Client: My target is an NrS-1 polymerase-like helicase domain-containing protein from unclassified Caudoviricetes: MNVNDWITAVRDGEVFTHALVIKGAHGSGKGVAVRLLETAFTHVHSVTVNASYIGSHGLFNALATAVTETDLVTVDDVCHPSQIDIIKQIVSERFIRVQVRGKGEEIRTPKANLIVTTAVWSMDEPGDQRRFIVTTPIELIASLIPFLAR

My starting minibinder has 68 residues: MSEKEYRRQFEALLRILRKFVDHFKNNPEGLEEFFEEFLSLYLNSLGDEKRAEKYRKKARKEYEKMIN

Computed backbone of the complex, before any changes:
């Protein structure tokens, strides 16, 4: 699956597909690329989880909550191998245990598609290519032009 | 791809370009580098050297209007 296939699938209503990884240095346009990508999708409830603020400790439950309650999740500023591992776990799950404040655990089905922004990403596990599509801000923006043309 | 479709894609390219110009007003050299790489990637994907050169020139003209 390439970037164009990912965009098409998400627009057509595919749920919990491959995660899109936008890899680039700080200032390379990752945020602009995400904002433009979001304009290609109508009626989508999107949320951003800032990985650098939340840290690895709380990231699993924040992602578990977001992917089960919204349509599109951007995991922003992924910078640590443990955060990468958590994301890999989340995209592989058919059912997710979610800690609900005051209620304990609930078992939920993920429904959101994932976008990751990062300066670092590793594709060193078997099956990573089945779960992730790695692109750059510029490649993604160029790929969006046909979808933003009417 | 039809000529109508090329023109529609060019208009979308210009809309995107205005967002970049607005967003990067305080970094004009970085914006210029971004513009050249972005345009090169898109135009190379068309697979038509004559059209790519035509639209490169048009994009440069429109970009220069935006940054004045």
């Amino acid at each position: 699956m390439n970037v164009n296939d990912w965009i098409t699938a998400v627009r057509d209503g595919e749920v919990f597909t491959h995660a899109l990884v936008i890899k680039g240095a700080h200032g390379s346009g990752k945020g602009v690329a995400v904002r433009l990508l979001e304009t290609a999708f109508t009626h989508v409830h999107s949320v951003t989880v800032n990985a650098s603020y939340i840290g690895s400790h709380g990231l699993f439950n924040a992602l578990a909550t977001a992917v089960t309650e919204t349509d599109l999740v951007t995991v922003d500023d992924v910078c640590h191998p443990s955060q990468i591992d958590i994301i890999k776990q989340i995209v592989s799950e058919r059912f997710i245990r979610v800690q609900v404040r005051g209620k304990g655990e609930e078992i939920r089905t993920p429904k959101a598609n994932l976008i990751v922004t990062t300066a670092v990403w590793s594709m060193d596990e078997p099956g990573d290519q089945r779960r992730f599509i790695v692109t750059t801000p510029i490649e993604l923006i160029a790929s969006l032009i046909p979808f933003l043309a009417r | 791809m039809s000529e109508k479709e090329y023109r529609r894609q060019f208009e979308a390219l210009l809309r995107i370009l205005r967002k970049f110009v607005d967003h990067f007003k305080n970094n004009p050299e970085g914006l210029e580098e971004f513009f050249e790489e972005f345009l090169s990637l898109y135009l190379n994907s068309l697979g038509d050297e004559k059209r790519a050169e035509k639209y490169r020139k048009k994009a440069r003209k429109e970009y220069e209007k935006m940054i004045n």

Where do they meet?

Consultant: Two binder helices cover a largely hydrophobic patch that includes target Val32, Leu36, Ile138, Ile141, Ala142, Ile145, Leu148 and Ala149. All structures and outcomes here are computed predictions, untested by experiment. Each design mutates the reference, the best binder so far.

Client: What happens with leucine in place of Phe20 and aspartate in place of Tyr42?

Consultant: That is a predicted loss. Phe20 originally meets target Val32, Leu36 and Ile141, and Tyr42 meets target Ile145. The variant cannot be placed reliably, though a charge beside isoleucine is a plausible problem.

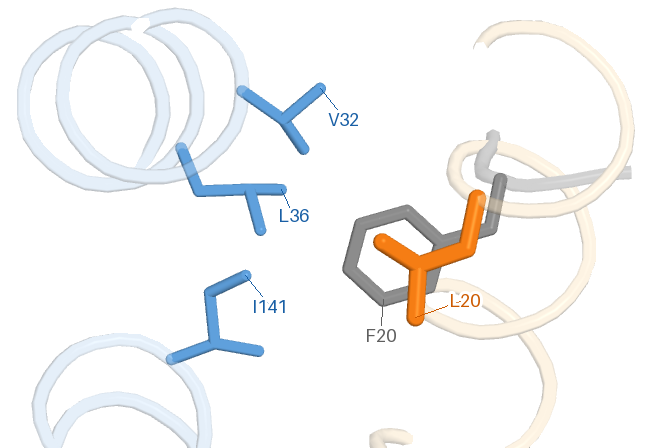
Leucine (orange) in place of binder Phe20 (gray), with target Val32, Leu36 and Ile141 (blue). Each close-up shows one of several predicted models, with close polar atoms joined by dashes; some don't hold up in repeat predictions, and the text doesn't count them.

Client: And leucine in place of Phe20 with methionine in place of Gly30?

Consultant: A large predicted gain, and both mutations enter the reference. Leu20 only grazes target Val32 and Ile141, but Met30 reaches target Gly27, whereas Gly30 has no steady contact. Methionine also favors helices more than glycine does, although neither mutation can be credited alone.

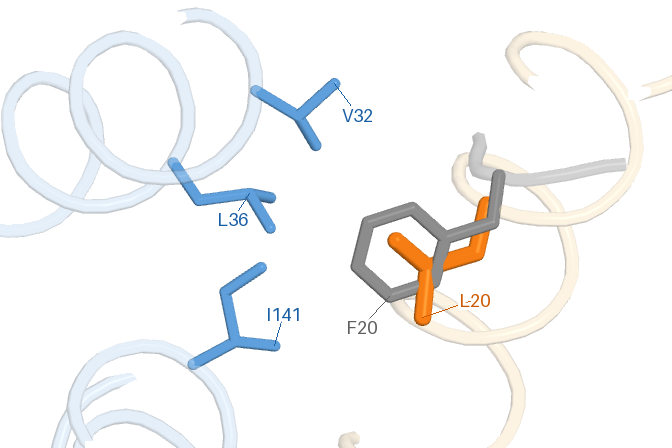
Leucine in place of binder Phe20, with target Val32, Leu36 and Ile141.

Client: What about asparagine in place of Lys19 and phenylalanine in place of Tyr42?

Consultant: It is predicted to bind much more weakly. Asn19 keeps little of lysine's contact with target Leu36. Phe42 still meets target Ile145, while binder Leu41 shifts from target Glu139 to Ala142.

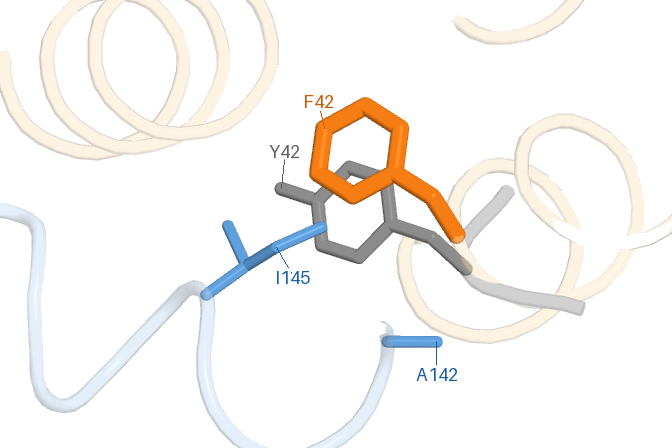
Phenylalanine in place of binder Tyr42, with target Ala142 and Ile145.

Client: Leucine in place of Tyr6, again with phenylalanine in place of Tyr42?

Consultant: A much poorer predicted binder. Position 6 has no steady target contact either way, Phe42 retains target Ile145, and binder Leu41 shifts as before. The shared mutation suggests that tyrosine's hydroxyl matters, but the contacts do not show why.

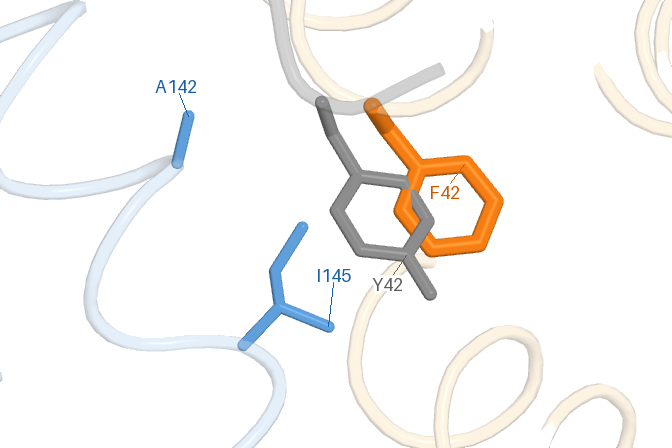
Phenylalanine in place of binder Tyr42, beside target Ala142 and Ile145.

Client: How about glutamate in place of Arg15 and tyrosine in place of Phe34?

Consultant: They are predicted to impair binding greatly. Glu15 removes a like charge near target Arg150, but forfeits arginine's hydrogen bond to the backbone of target Leu148. Binder Ala12 and Ile16 also lose that leucine. Tyr34 keeps target Ile138 but gives up Ile141.

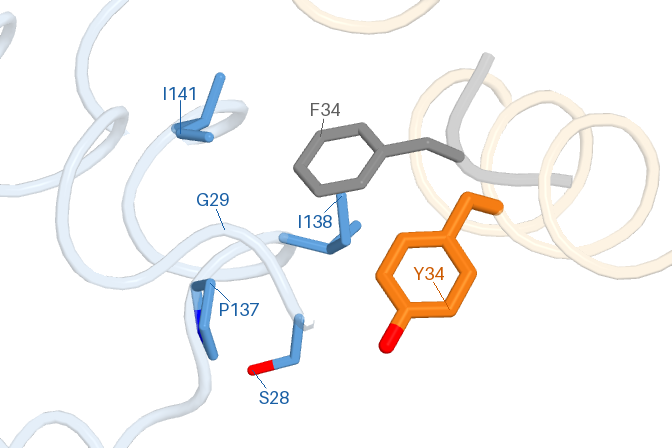
Tyrosine in place of binder Phe34, with target Pro137, Ile138 and Ile141.

Client: Alanine in place of Gln9 and leucine in place of Phe38?

Consultant: Far inferior by the score. In the reference, Gln9 lies against target Ile145 and Pro146, and Phe38 against target Ile141, Ala142 and Ile145. Shrinking both may uncover that isoleucine at 145, but there is no dependable model of this complex.

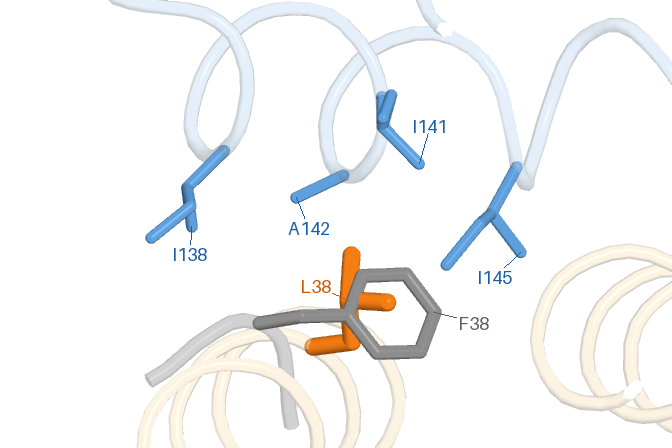
Leucine in place of binder Phe38, with target Ile138, Ile141, Ala142 and Ile145.

Client: What of methionine in place of both Glu5 and Ala12?

Consultant: That brings a large predicted loss. Glu5 brushes target Ala149 and Ala12 sits against target Leu148 and Ala149, yet neither methionine holds a contact. Binder Arg15 also loses its hydrogen bond. Bulk at position 12 may push this helix away.

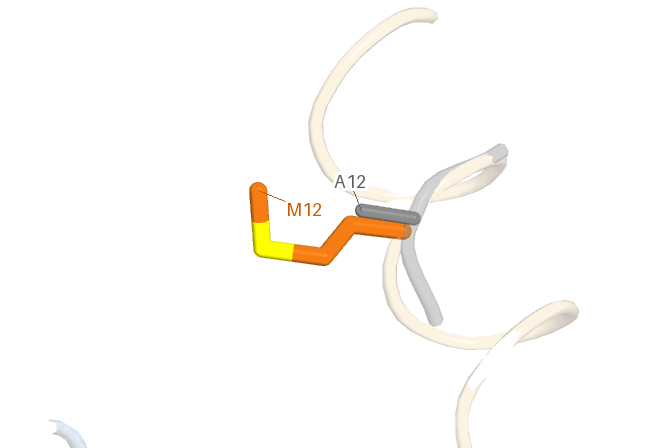
Methionine in place of binder Ala12, with the old binder laid onto the new pose and no target residue near enough to draw.

Client: Leucine in place of Phe38, with asparagine in place of Asp48?

Consultant: Binding is predicted to be much weaker. Leu38 trades target Ile145 for Ile138, and binder Leu13 loses target Ile145 too. Position 48, in a binder loop, makes no steady contact in either form, so I suspect the lost packing.

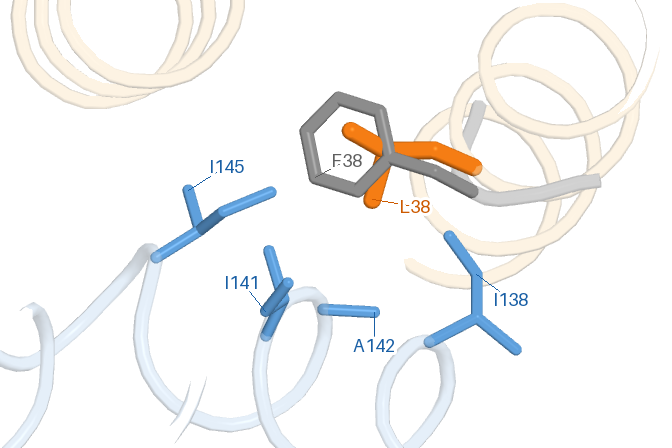
Leucine in place of binder Phe38, beside target Ile138, Ile141, Ala142 and Ile145.

Client: And isoleucine in place of Lys19 with alanine in place of Phe34?

Consultant: This pair is predicted to improve binding, and both join the reference. Ile19 lightly touches target Val32 and Leu36, where lysine rests against the latter. Ala34 keeps target Ile138 but loses Ile141. These sparser contacts do not explain the gain.

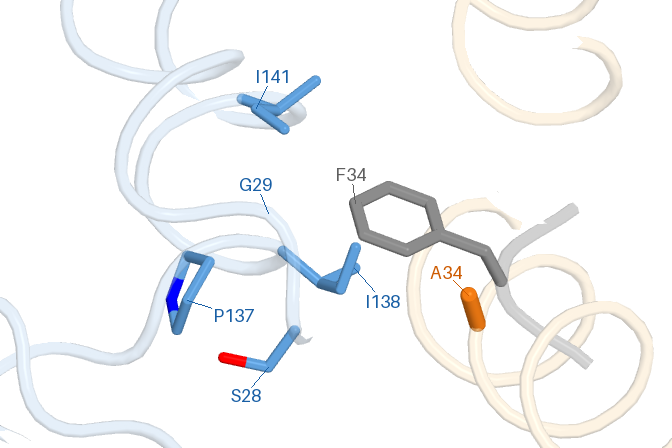
Alanine in place of binder Phe34, with target Pro137, Ile138 and Ile141.

Client: Proline in place of Leu20 and arginine in place of Tyr42?

Consultant: A far poorer predicted binder, with no trustworthy placement. Leu20 only skims target Ile138 and Ile141, but proline probably disrupts the binder's first helix. Arginine meanwhile puts a charge where tyrosine covers target Ile145.

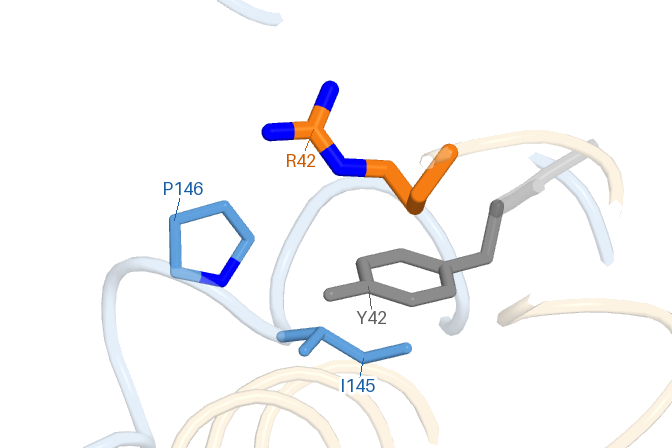
Arginine in place of binder Tyr42, laid onto the reference pose, with target Ile145 and Pro146.

Client: What about tyrosine in place of Leu13 and phenylalanine in place of Glu37?

Consultant: By the score, it is far inferior. Leu13 normally meets target Ile145, and Glu37 meets target Ile138. The rings may crowd the interface, though the variant's arrangement is too uncertain to tell.

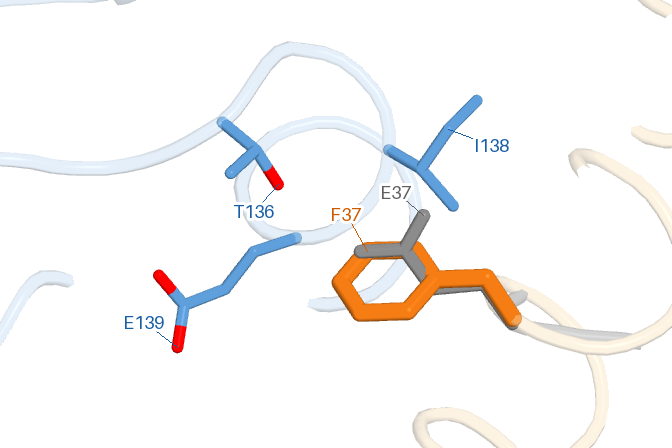
Phenylalanine in place of binder Glu37, laid onto the reference pose, with target Thr136, Ile138 and Glu139.

Client: Glutamate in place of Ala12 and serine in place of Phe24?

Consultant: The predicted loss is large, and no clear binding mode emerges. In the reference, Ala12 fits against target Ala149 and Phe24 against target Ser28. Either adding a charge in a tight space or removing the ring could be responsible.

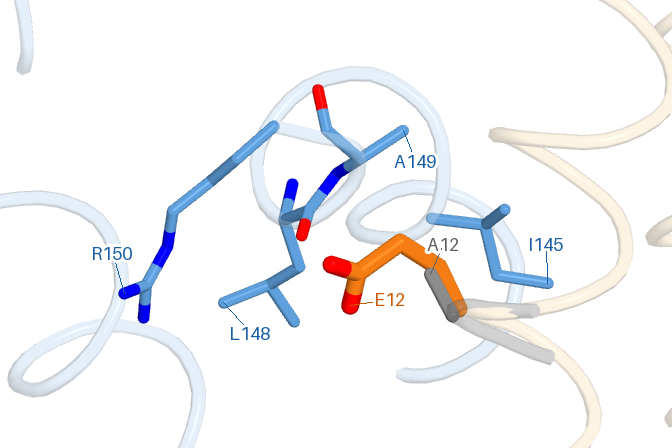
Glutamate in place of binder Ala12, laid onto the reference pose, with target Leu148, Ala149 and Arg150.

Client: How about alanine in place of Leu20 and valine in place of Phe24?

Consultant: Together they are predicted to impair binding severely. The new contacts are uncertain, but smaller side chains may withdraw support from target Ser28, Ile138 and Ile141, or hollow out the binder itself.

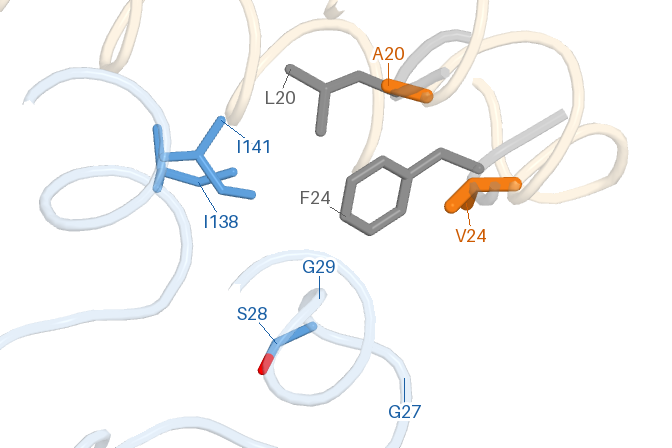
Alanine in place of binder Leu20 and valine in place of Phe24, laid onto the reference pose, with target Ser28, Ile138 and Ile141.

Client: Glutamine in place of both His23 and Phe38?

Consultant: This design is predicted to bind far more weakly. Gln23 keeps target Val32 but loses histidine's contact with target Gly29 and its hydrogen bond to the Gly27 backbone. Gln38 exchanges target Ile145 for Ile138, setting a polar amide on a greasy surface.

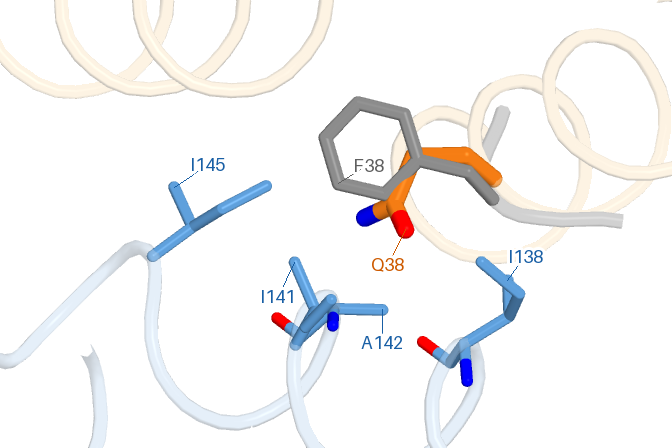
Glutamine in place of binder Phe38, with target Ile138, Ile141, Ala142 and Ile145.

Client: Tryptophan in place of Phe24 and leucine in place of Phe38?

Consultant: Predicted binding is about unchanged, so the reference stays. Trp24 keeps target Ser28, adds Gly29 and hydrogen-bonds to the Gly27 backbone, while Leu38 again trades target Ile145 for Ile138. The new loop contacts may offset that trade.

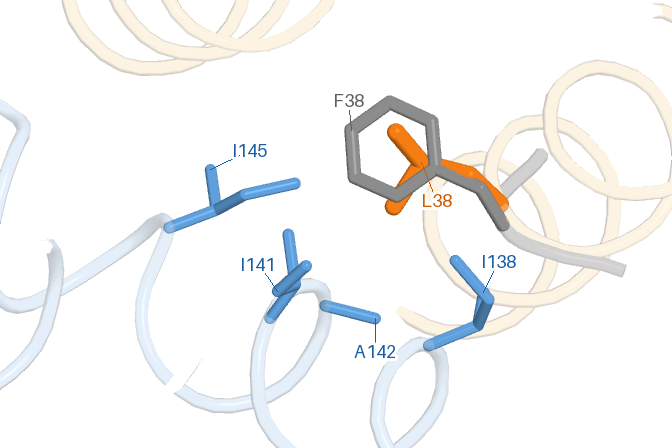
Leucine in place of binder Phe38, near target Ile138, Ile141, Ala142 and Ile145.

Client: And aspartate in place of Gln9 with leucine in place of Ala12?

Consultant: A large predicted loss. Asp9 keeps target Ile145 but loses Pro146 and Ala149. Leu12 adds target Ile145 and Leu148, yet binder Arg15 loses its hydrogen bond and Ile16 leaves target Leu36 and Ile145. Leucine may gain contacts at its neighbors' expense.

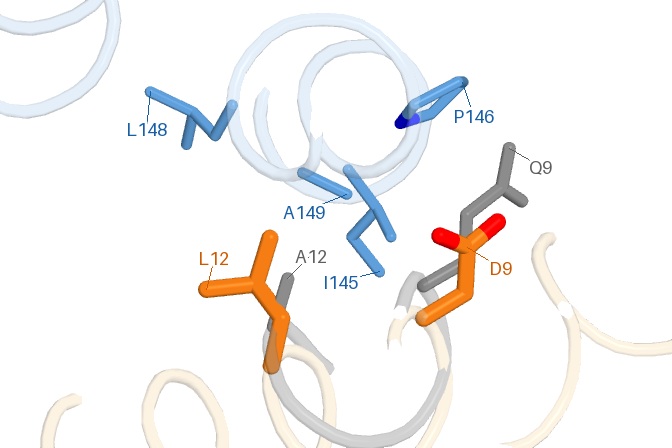
Aspartate in place of binder Gln9 and leucine in place of Ala12, with target Ile145, Pro146, Leu148 and Ala149.

Client: Which design is best overall?

Consultant: The one carrying Ile19, Leu20, Met30 and Ala34, a far better predicted binder than the start, with a confidently modelled interface: MSEKEYRRQFEALLRILRILVDHFKNNPEMLEEAFEEFLSLYLNSLGDEKRAEKYRKKARKEYEKMIN

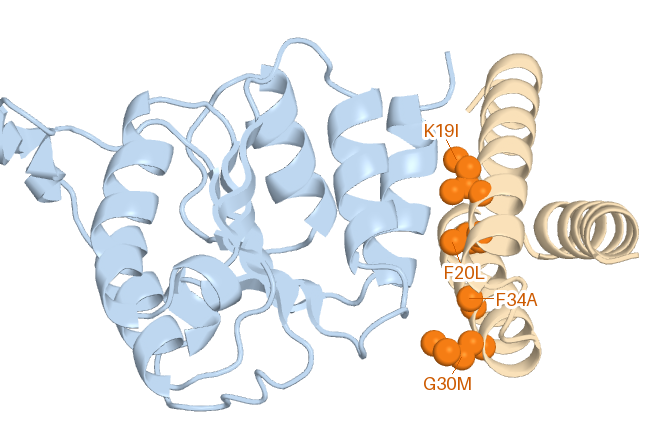
The final complex, with the target pale blue, the binder pale orange and side chains differing from the start as orange spheres.

Client: So what does this target want from a binder?

Consultant: The mutations come in pairs, so individual preferences are inferences. The predictions favor surrounding target Ile145 with binder Gln9, aliphatic Leu13 and Ile16, and aromatic Phe38 and Tyr42, while binder Ala34, Glu37 and Leu41 cover target Ile138. At one edge, they favor a small residue at binder position 12 and Arg15 bonding to the backbone of target Leu148. At the other, they favor binder His23 and a large aromatic at 24 against the target's Gly27 to Gly29 loop, alongside the binder pairs Leu20 with Met30 and Ile19 with Ala34.

They disfavor bulk at binder position 12, proline at 20, small residues at 24, a polar residue at 38, and charge or even phenylalanine at 42. Leucine at 38 is tolerated only in the design that also carries Trp24.